Biochemist: The target is a MoaD/ThiS family protein from Halomarina, with this sequence: MSTRVGGMDAGATTTETTVGVGIELTGLSLVRAGVSRAQMALPEGATVVDAVDRLADKHGDPVRPALLSGSRLRQDTVALRRTREGWERVPGSEELAHGDRIRFQVSN

The starting minibinder is: SRRYRRYLRILRKIKEFLRRSSNPVHRELYRYARRKERKLARALAGEEPLESDPREFVEVLREFLGPGNFEELLREAQ

Co-folded model of the target and the binder:
Amino acid sequence: MSTRVGGMDAGATTTETTVGVGIELTGLSLVRAGVSRAQMALPEGATVVDAVDRLADKHGDPVRPALLSGSRLRQDTVALRRTREGWERVPGSEELAHGDRIRFQVSN
Amino acid sequence: SRRYRRYLRILRKIKEFLRRSSNPVHRELYRYARRKERKLARALAGEEPLESDPREFVEVLREFLGPGNFEELLREAQ
């Protein structure tokens, strides 16, 4: 005898969400990686470095050394997040939010 | 595909100019140009389609070389 609950339980479990992120590479970062832009979905909680790892998975070989040193951004590379006022520098460990636009470039 | 051949010729000339330079930035530009030249050559041979317009490759290089220097290289390559 099987009795199945016919309805969903109240209190609704939140759906697992992904974070939609736009990526742009400019200047020497673009030259090094060979990629100018990408759109990706990442698990909630993903960081800037996780976005680089996803980009590398898709585009291969030159991407990771172009942007990372080990598990961190290269010393000469900055990540900028788009804001209403312009661009703000964020660390590689920065957690991403849905709709974020991240630009990578070489800082002087 | 005559447009693609034109861009391939341009990429090859820029690549050779960059190969002769000892400038560290030009070394990185050379690697970029070589990678894109290979992709464009394969596309012309019908081996793999390009994922992006080859005009982009030339425009990236133009940005670093500067419009005046870029035009001079093109003139010398003809």
């Amino acid at each position: 005898m099987s009795t199945r609950v016919g309805g969903m339980d109240a209190g609704a479990t939140t759906t697992e969400t992904t974070v939609g992120v736009g990526i742009e590479l400019t200047g020497l970062s673009l030259v090094r990686a060979g990629v100018s832009r990408a759109q990706m979905a990442l698990p909630e909680g993903a960081t800037v470095v996780d976005a680089v790892d996803r980009l590398a998975d898709k585009h291969g070989d030159p991407v990771r050394p172009a942007l990372l040193s080990g598990s961190r951004l290269r010393q000469d590379t900055v990540a900028l997040r788009r804001t209403r006022e312009g661009w703000e520098r964020v660390p590689g460990s920065e957690e991403l939010a849905h709709g974020d636009r991240i630009r990578f470039q070489v800082s002087n | 595909s005559r447009r693609y051949r034109r861009y391939l010729r341009i990429l090859r000339k820029i690549k050779e100019f960059l190969r002769r330079s000892s400038n560290p930035v030009h070394r990185e530009l050379y690697r970029y140009a070589r990678r894109k030249e290979r992709k464009l050559a394969r596309a012309l041979a019908g081996e793999e389609p390009l994922e992006s317009d080859p005009r982009e490759f030339v425009e990236v290089l133009r940005e670093f070389l500067g419009p005046g220097n870029f035009e001079e290289l093109l003139r010398e390559a003809q």

Structural biologist: Every structure and change in binding described here is computed, not measured.

Biochemist: What does V25I/K36R do to the binder?

Structural biologist: It is predicted to destabilize the complex greatly. Binder K36 donates a hydrogen bond to the backbone of target G34, while V25, also in helix 2, has no lasting contact. The variant has no reliable placement on the target. Arginine's broader tip may fit poorly, but the substitutions cannot be judged separately.

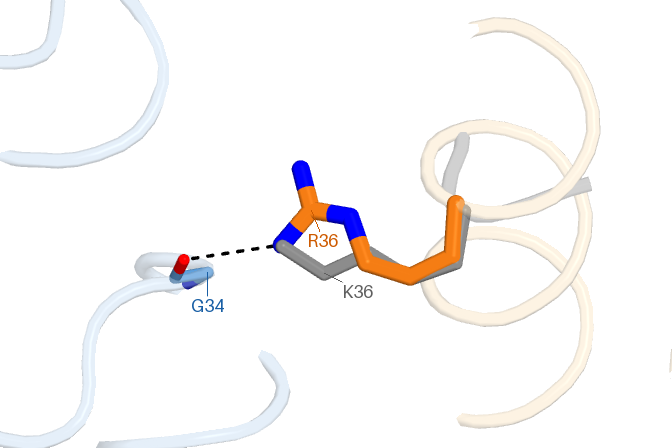
K36R beside target G34, with the old side chain gray, the new one orange and the target blue. Throughout, dashed lines are the polar contacts of just the one model drawn; the description keeps to bonds found in a majority of the models.

Biochemist: And S52E, in a binder loop?

Structural biologist: The modelled interface improves. Serine makes no regular contact, whereas the longer glutamate just grazes target G34. So light a touch hardly explains the gain, but this variant becomes the parent.

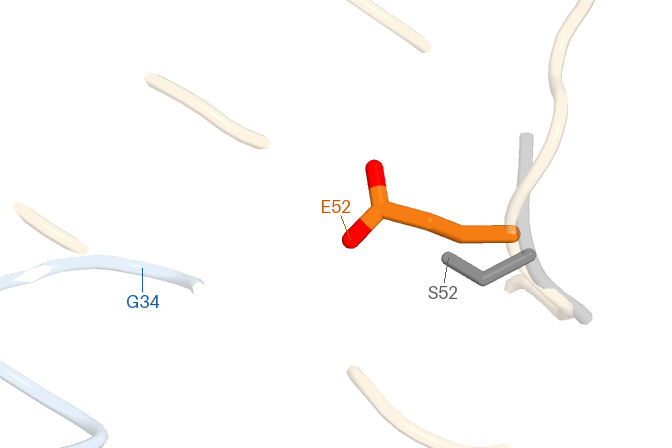
S52E with target G34.

Biochemist: How does K36I fare?

Structural biologist: The predicted effect is strongly negative, with no dependable binding arrangement. The parent's lysine both lies against target G34 and hydrogen-bonds to its backbone. Isoleucine is shorter, branched and has no side-chain donor, so reach and polarity probably matter here.

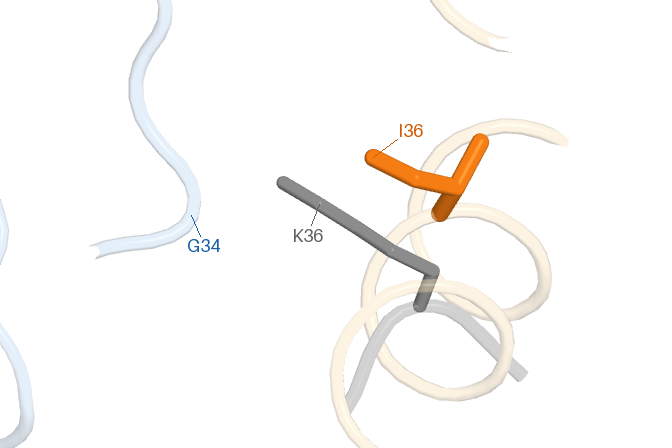
K36I near target G34.

Biochemist: What about L29E/V60M?

Structural biologist: The modelled interaction gets much weaker, and the binder's placement becomes uncertain. In the parent, L29 in helix 2 rests on target V31, and V60 in helix 3 on target L30. Glutamate brings charge to a hydrophobic contact and methionine may crowd its neighbor; either could be responsible.

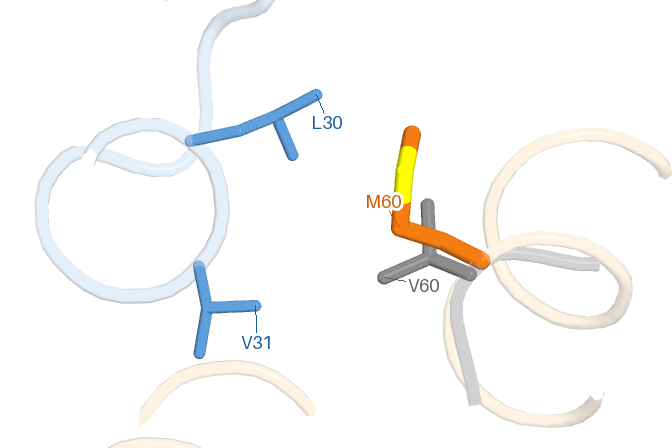
V60M with target L30 and V31, the designs superimposed.

Biochemist: What happens with L29F/E56D?

Structural biologist: That is computed to be highly unfavorable, and no clear docking emerges. Phenylalanine adds bulk where leucine meets target V31, and aspartate shortens the helix 3 side chain that hydrogen-bonds to target S36. Their separate effects are unresolved.

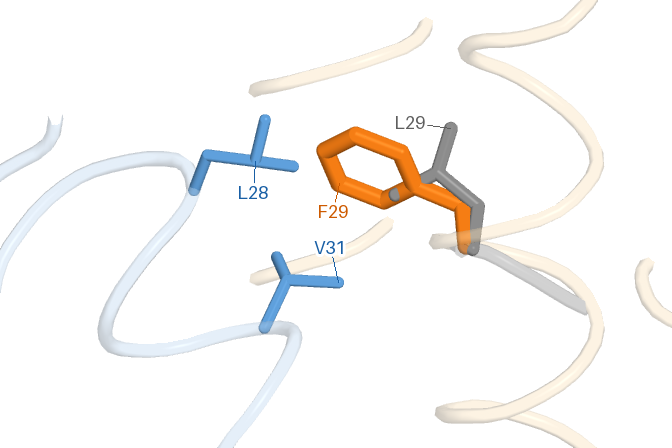
L29F with target L28 and V31.

Biochemist: And L29F/F64Y?

Structural biologist: The modelled interface deteriorates. Binder F29 still meets target V31, so a ring can fit there. In helix 3, F64 covers target G27, L28 and V31, whereas Y64 keeps only G27, adding a hydrogen bond to its backbone. That bond may not repay the lost hydrophobic contact, though L29F could share the cost.

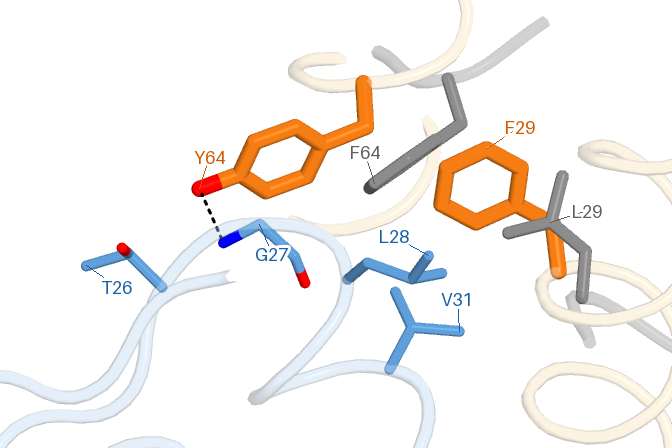
F64Y and L29F with target T26, G27, L28 and V31.

Biochemist: What comes of R35K/E52R?

Structural biologist: The predicted effect is negative, and the binder sits differently. Its R35, in helix 2, hydrogen-bonds to the backbone of target V31 and R32 and leans on target P62; K35 bonds to target N108 instead. Binder residue 52 leaves G34 for a hydrogen bond to the backbone of target Q75, near the like charge of target R89. Both the lost arginine contacts and repulsion could contribute.

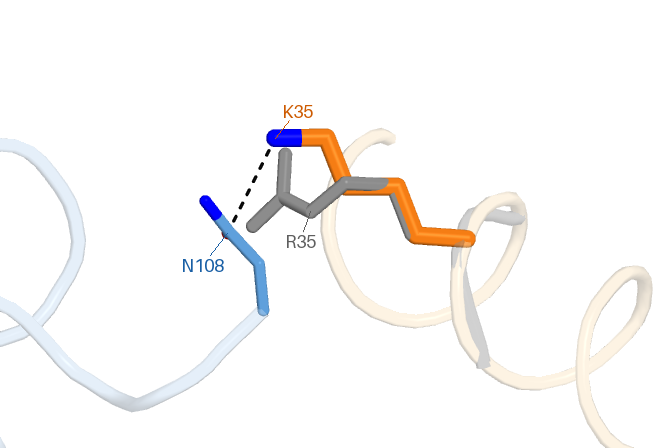
R35K with target N108, the designs superimposed.

Biochemist: How about L29E/E52Q?

Structural biologist: It is predicted to destabilize the complex severely, leaving no trustworthy arrangement. Glutamine neutralizes the loop residue that brushes target G34, and glutamate replaces the leucine against target V31. I suspect the cost of burying a charge, although L29E again has a companion.

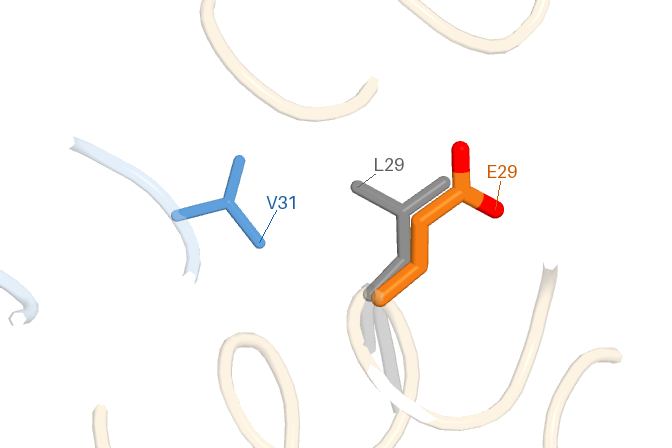
L29E with target V31, the designs superimposed.

Biochemist: What does R35M do?

Structural biologist: The modelled interaction gets weaker. Methionine cannot donate arginine's hydrogen bonds to the backbone of target V31 and R32, and it loses P62 too. Binder E28 also stops resting against target R32, suggesting that R35 supports neighboring contacts.

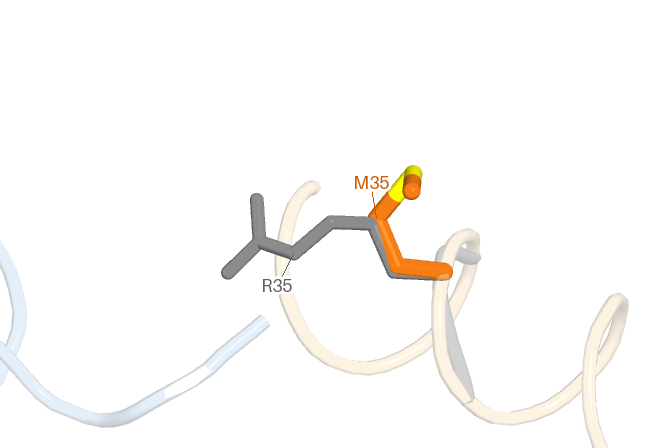
R35M, with the designs superimposed.

Biochemist: And N23K, in a loop of the binder?

Structural biologist: It is computed to be unfavorable. The binder shifts on the target, yet neither asparagine nor lysine makes a persistent contact, so the contacts offer no explanation.

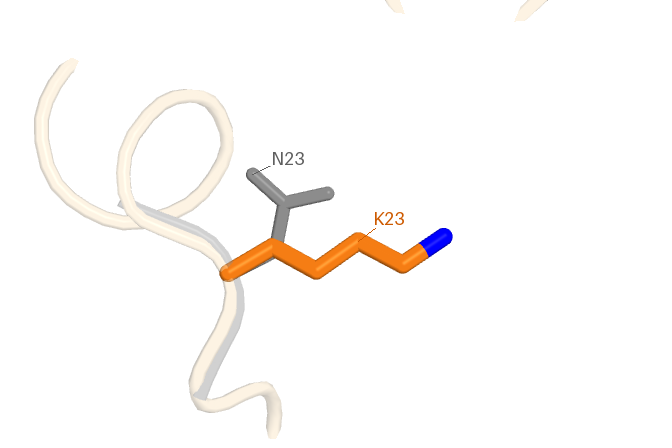
N23K, with the designs overlaid.

Biochemist: What is the result of L29V/E52P?

Structural biologist: The modelled interface deteriorates sharply, with no well-defined placement. Valine may be too short to meet target V31 as leucine does, and it suits a helix less well. Proline could also distort the binder loop near target G34.

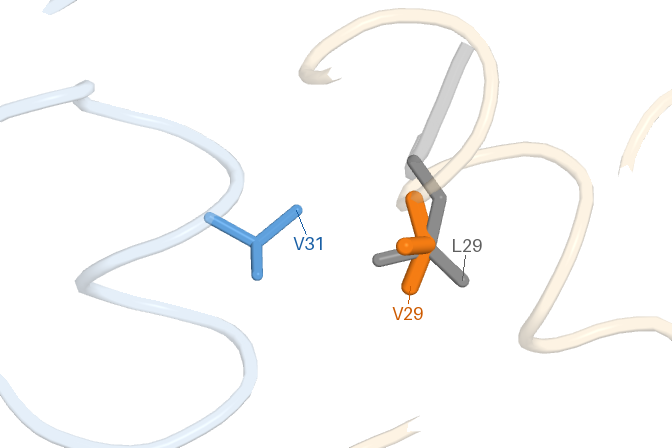
L29V with target V31.

Biochemist: And E28S/L29V?

Structural biologist: The predicted effect is very negative, and the docking is again uncertain. Binder E28, in helix 2, lies against target L28 and R32 and forms a salt bridge with R32. Serine lacks both its length and its charge, while valine trims the side chain facing target V31. Either loss could matter.

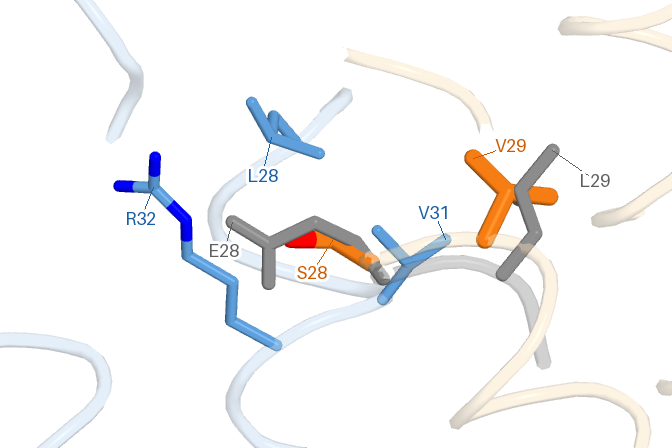
E28S and L29V with target L28, V31 and R32.

Biochemist: What about R55E/F57W, in helix 3?

Structural biologist: The pair is predicted to stabilize the complex and joins S52E in the parent. Neither position steadily touches the target before or after, and binder E56 even loses its hydrogen bond to target S36. Altered charge or packing within the binder might help, but neither substitution can be credited alone.

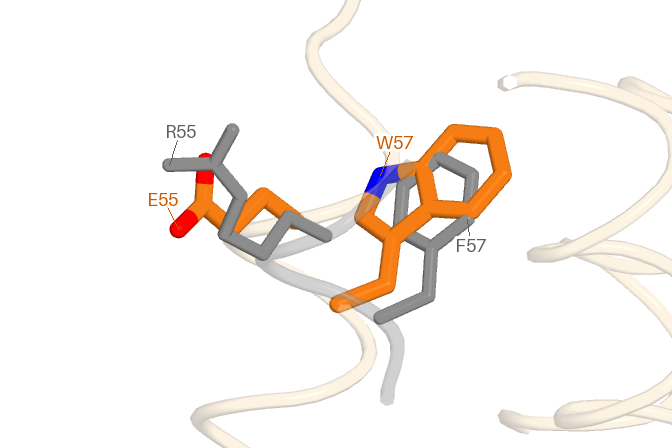
R55E and F57W in the binder.

Biochemist: How does E52D/F64L turn out?

Structural biologist: The modelled interaction gets far weaker. Binder D52 loses glutamate's faint touch on target G34. In this parent F64 covers target G27 and V31, but L64 reaches only G27. The ring probably spans that patch better, though the shorter loop side chain may count too.

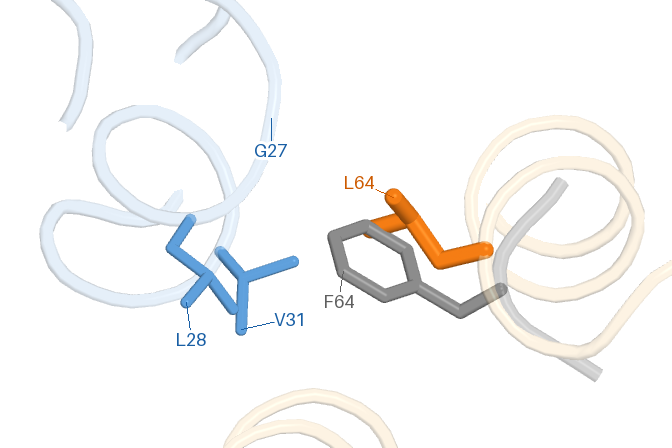
F64L with target G27, L28 and V31.

Biochemist: What does E28K do?

Structural biologist: It is computed to be strongly unfavorable, and the binder finds no convincing position. The glutamate's salt bridge partner, target R32, would face another positive charge, plausibly turning attraction into repulsion.

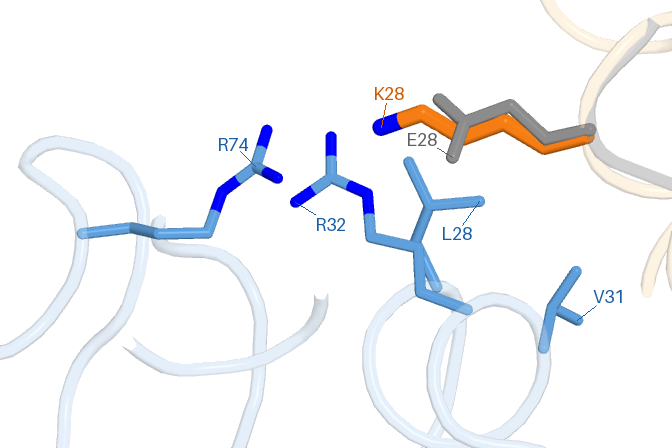
E28K with target L28, V31, R32 and R74, the designs superimposed.

Biochemist: And E28Q?

Structural biologist: The modelled interface deteriorates greatly. The binder moves, and glutamine only skims target G27 and L28, without the salt bridge to R32. Since glutamine is about the size of glutamate, the negative charge itself appears to matter.

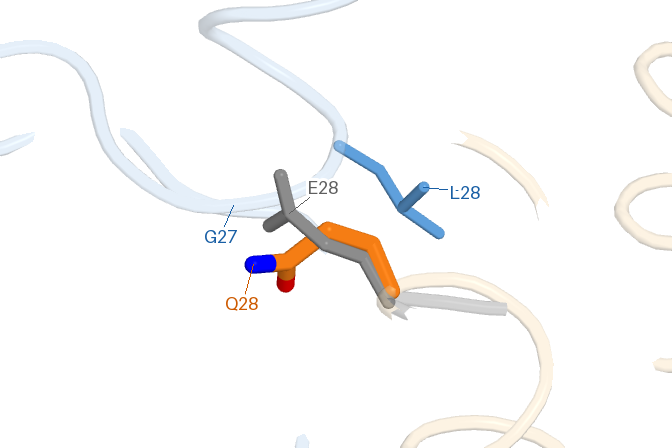
E28Q with target G27 and L28, the designs superimposed.

Biochemist: What follows from R35Q?

Structural biologist: It is predicted to destabilize the complex markedly. The binder docks differently, and glutamine keeps none of arginine's contacts with target V31, R32 or P62. Together with methionine and lysine, this suggests that polarity, length or charge alone cannot replace a long side chain with a guanidinium tip.

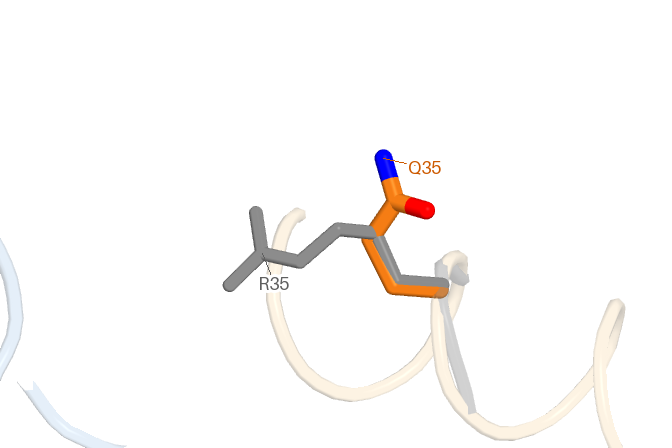
R35Q, with the designs overlaid.

Biochemist: How does R31E/E72R fare?

Structural biologist: The predicted effect is positive, and both are carried into the parent. These binder positions, in helices 2 and 4, have no sustained target contact with either set of side chains. Redistributed surface charge might help, but the contacts reveal neither the cause nor which substitution matters.

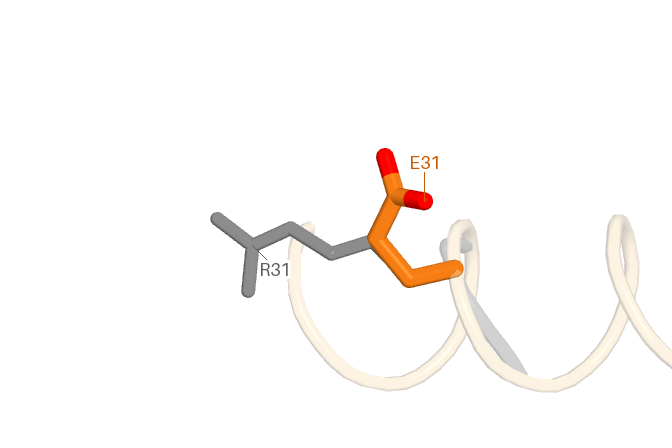
R31E in the binder.

Biochemist: And E56D by itself?

Structural biologist: The modelled interaction gets weaker. In this parent, binder E56 forms a salt bridge with R37, on a strand of the target. Aspartate keeps the charge but loses the contact, probably because it is a methylene shorter. Binder K36 also stops nestling against target G34.

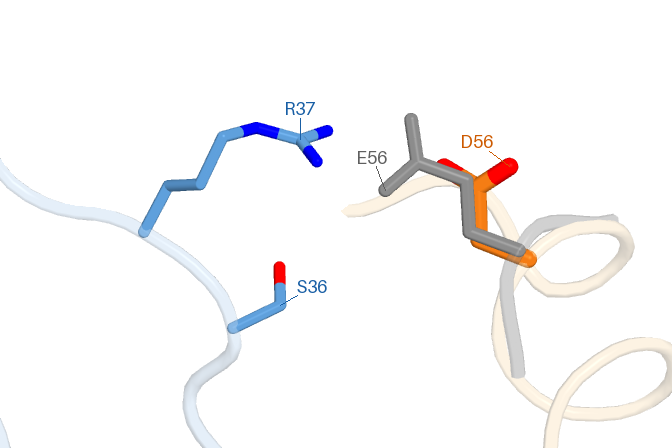
E56D with target S36 and R37.

Biochemist: Which design comes out best overall?

Structural biologist: The one carrying R31E/S52E/R55E/F57W/E72R. Its predicted binding is far better than the starting design's, and its interface is modelled with confidence. Its sequence is: SRRYRRYLRILRKIKEFLRRSSNPVHRELYEYARRKERKLARALAGEEPLEEDPEEWVEVLREFLGPGNFERLLREAQ

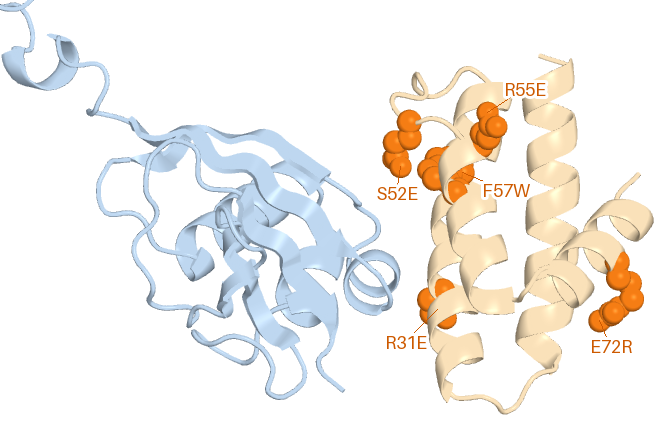
The whole final complex, with the target pale blue, the binder pale orange and side chains that differ from the start as orange spheres.

Biochemist: What does this target want from a binder?

Structural biologist: The predictions favor hydrophobic cover for the target's helical patch and the glycines flanking it. Binder L29 meets V31, V60 meets L30, Y32 covers L30, V31 and G34, and F64 spans G27, L28 and V31. The case for those exact side chains is less firm, since Y32 is never varied and the others change only in pairs.

Around that patch, the predictions favor long, charged side chains: glutamate at binder position 28 for target R32, glutamate at 56 for target R37, and lysine at 36 for the backbone of target G34. Arginine is preferred at 35, although in the best design it rests on target P62 without its earlier backbone hydrogen bonds.

They argue against neutralizing or reversing E28, shortening E56, replacing R35 or making position 36 hydrophobic, and more tentatively against charge or a smaller side chain at 29 and against exchanging F64. The computed gains come from the edge of the interface or outside it, with the central side chains left intact.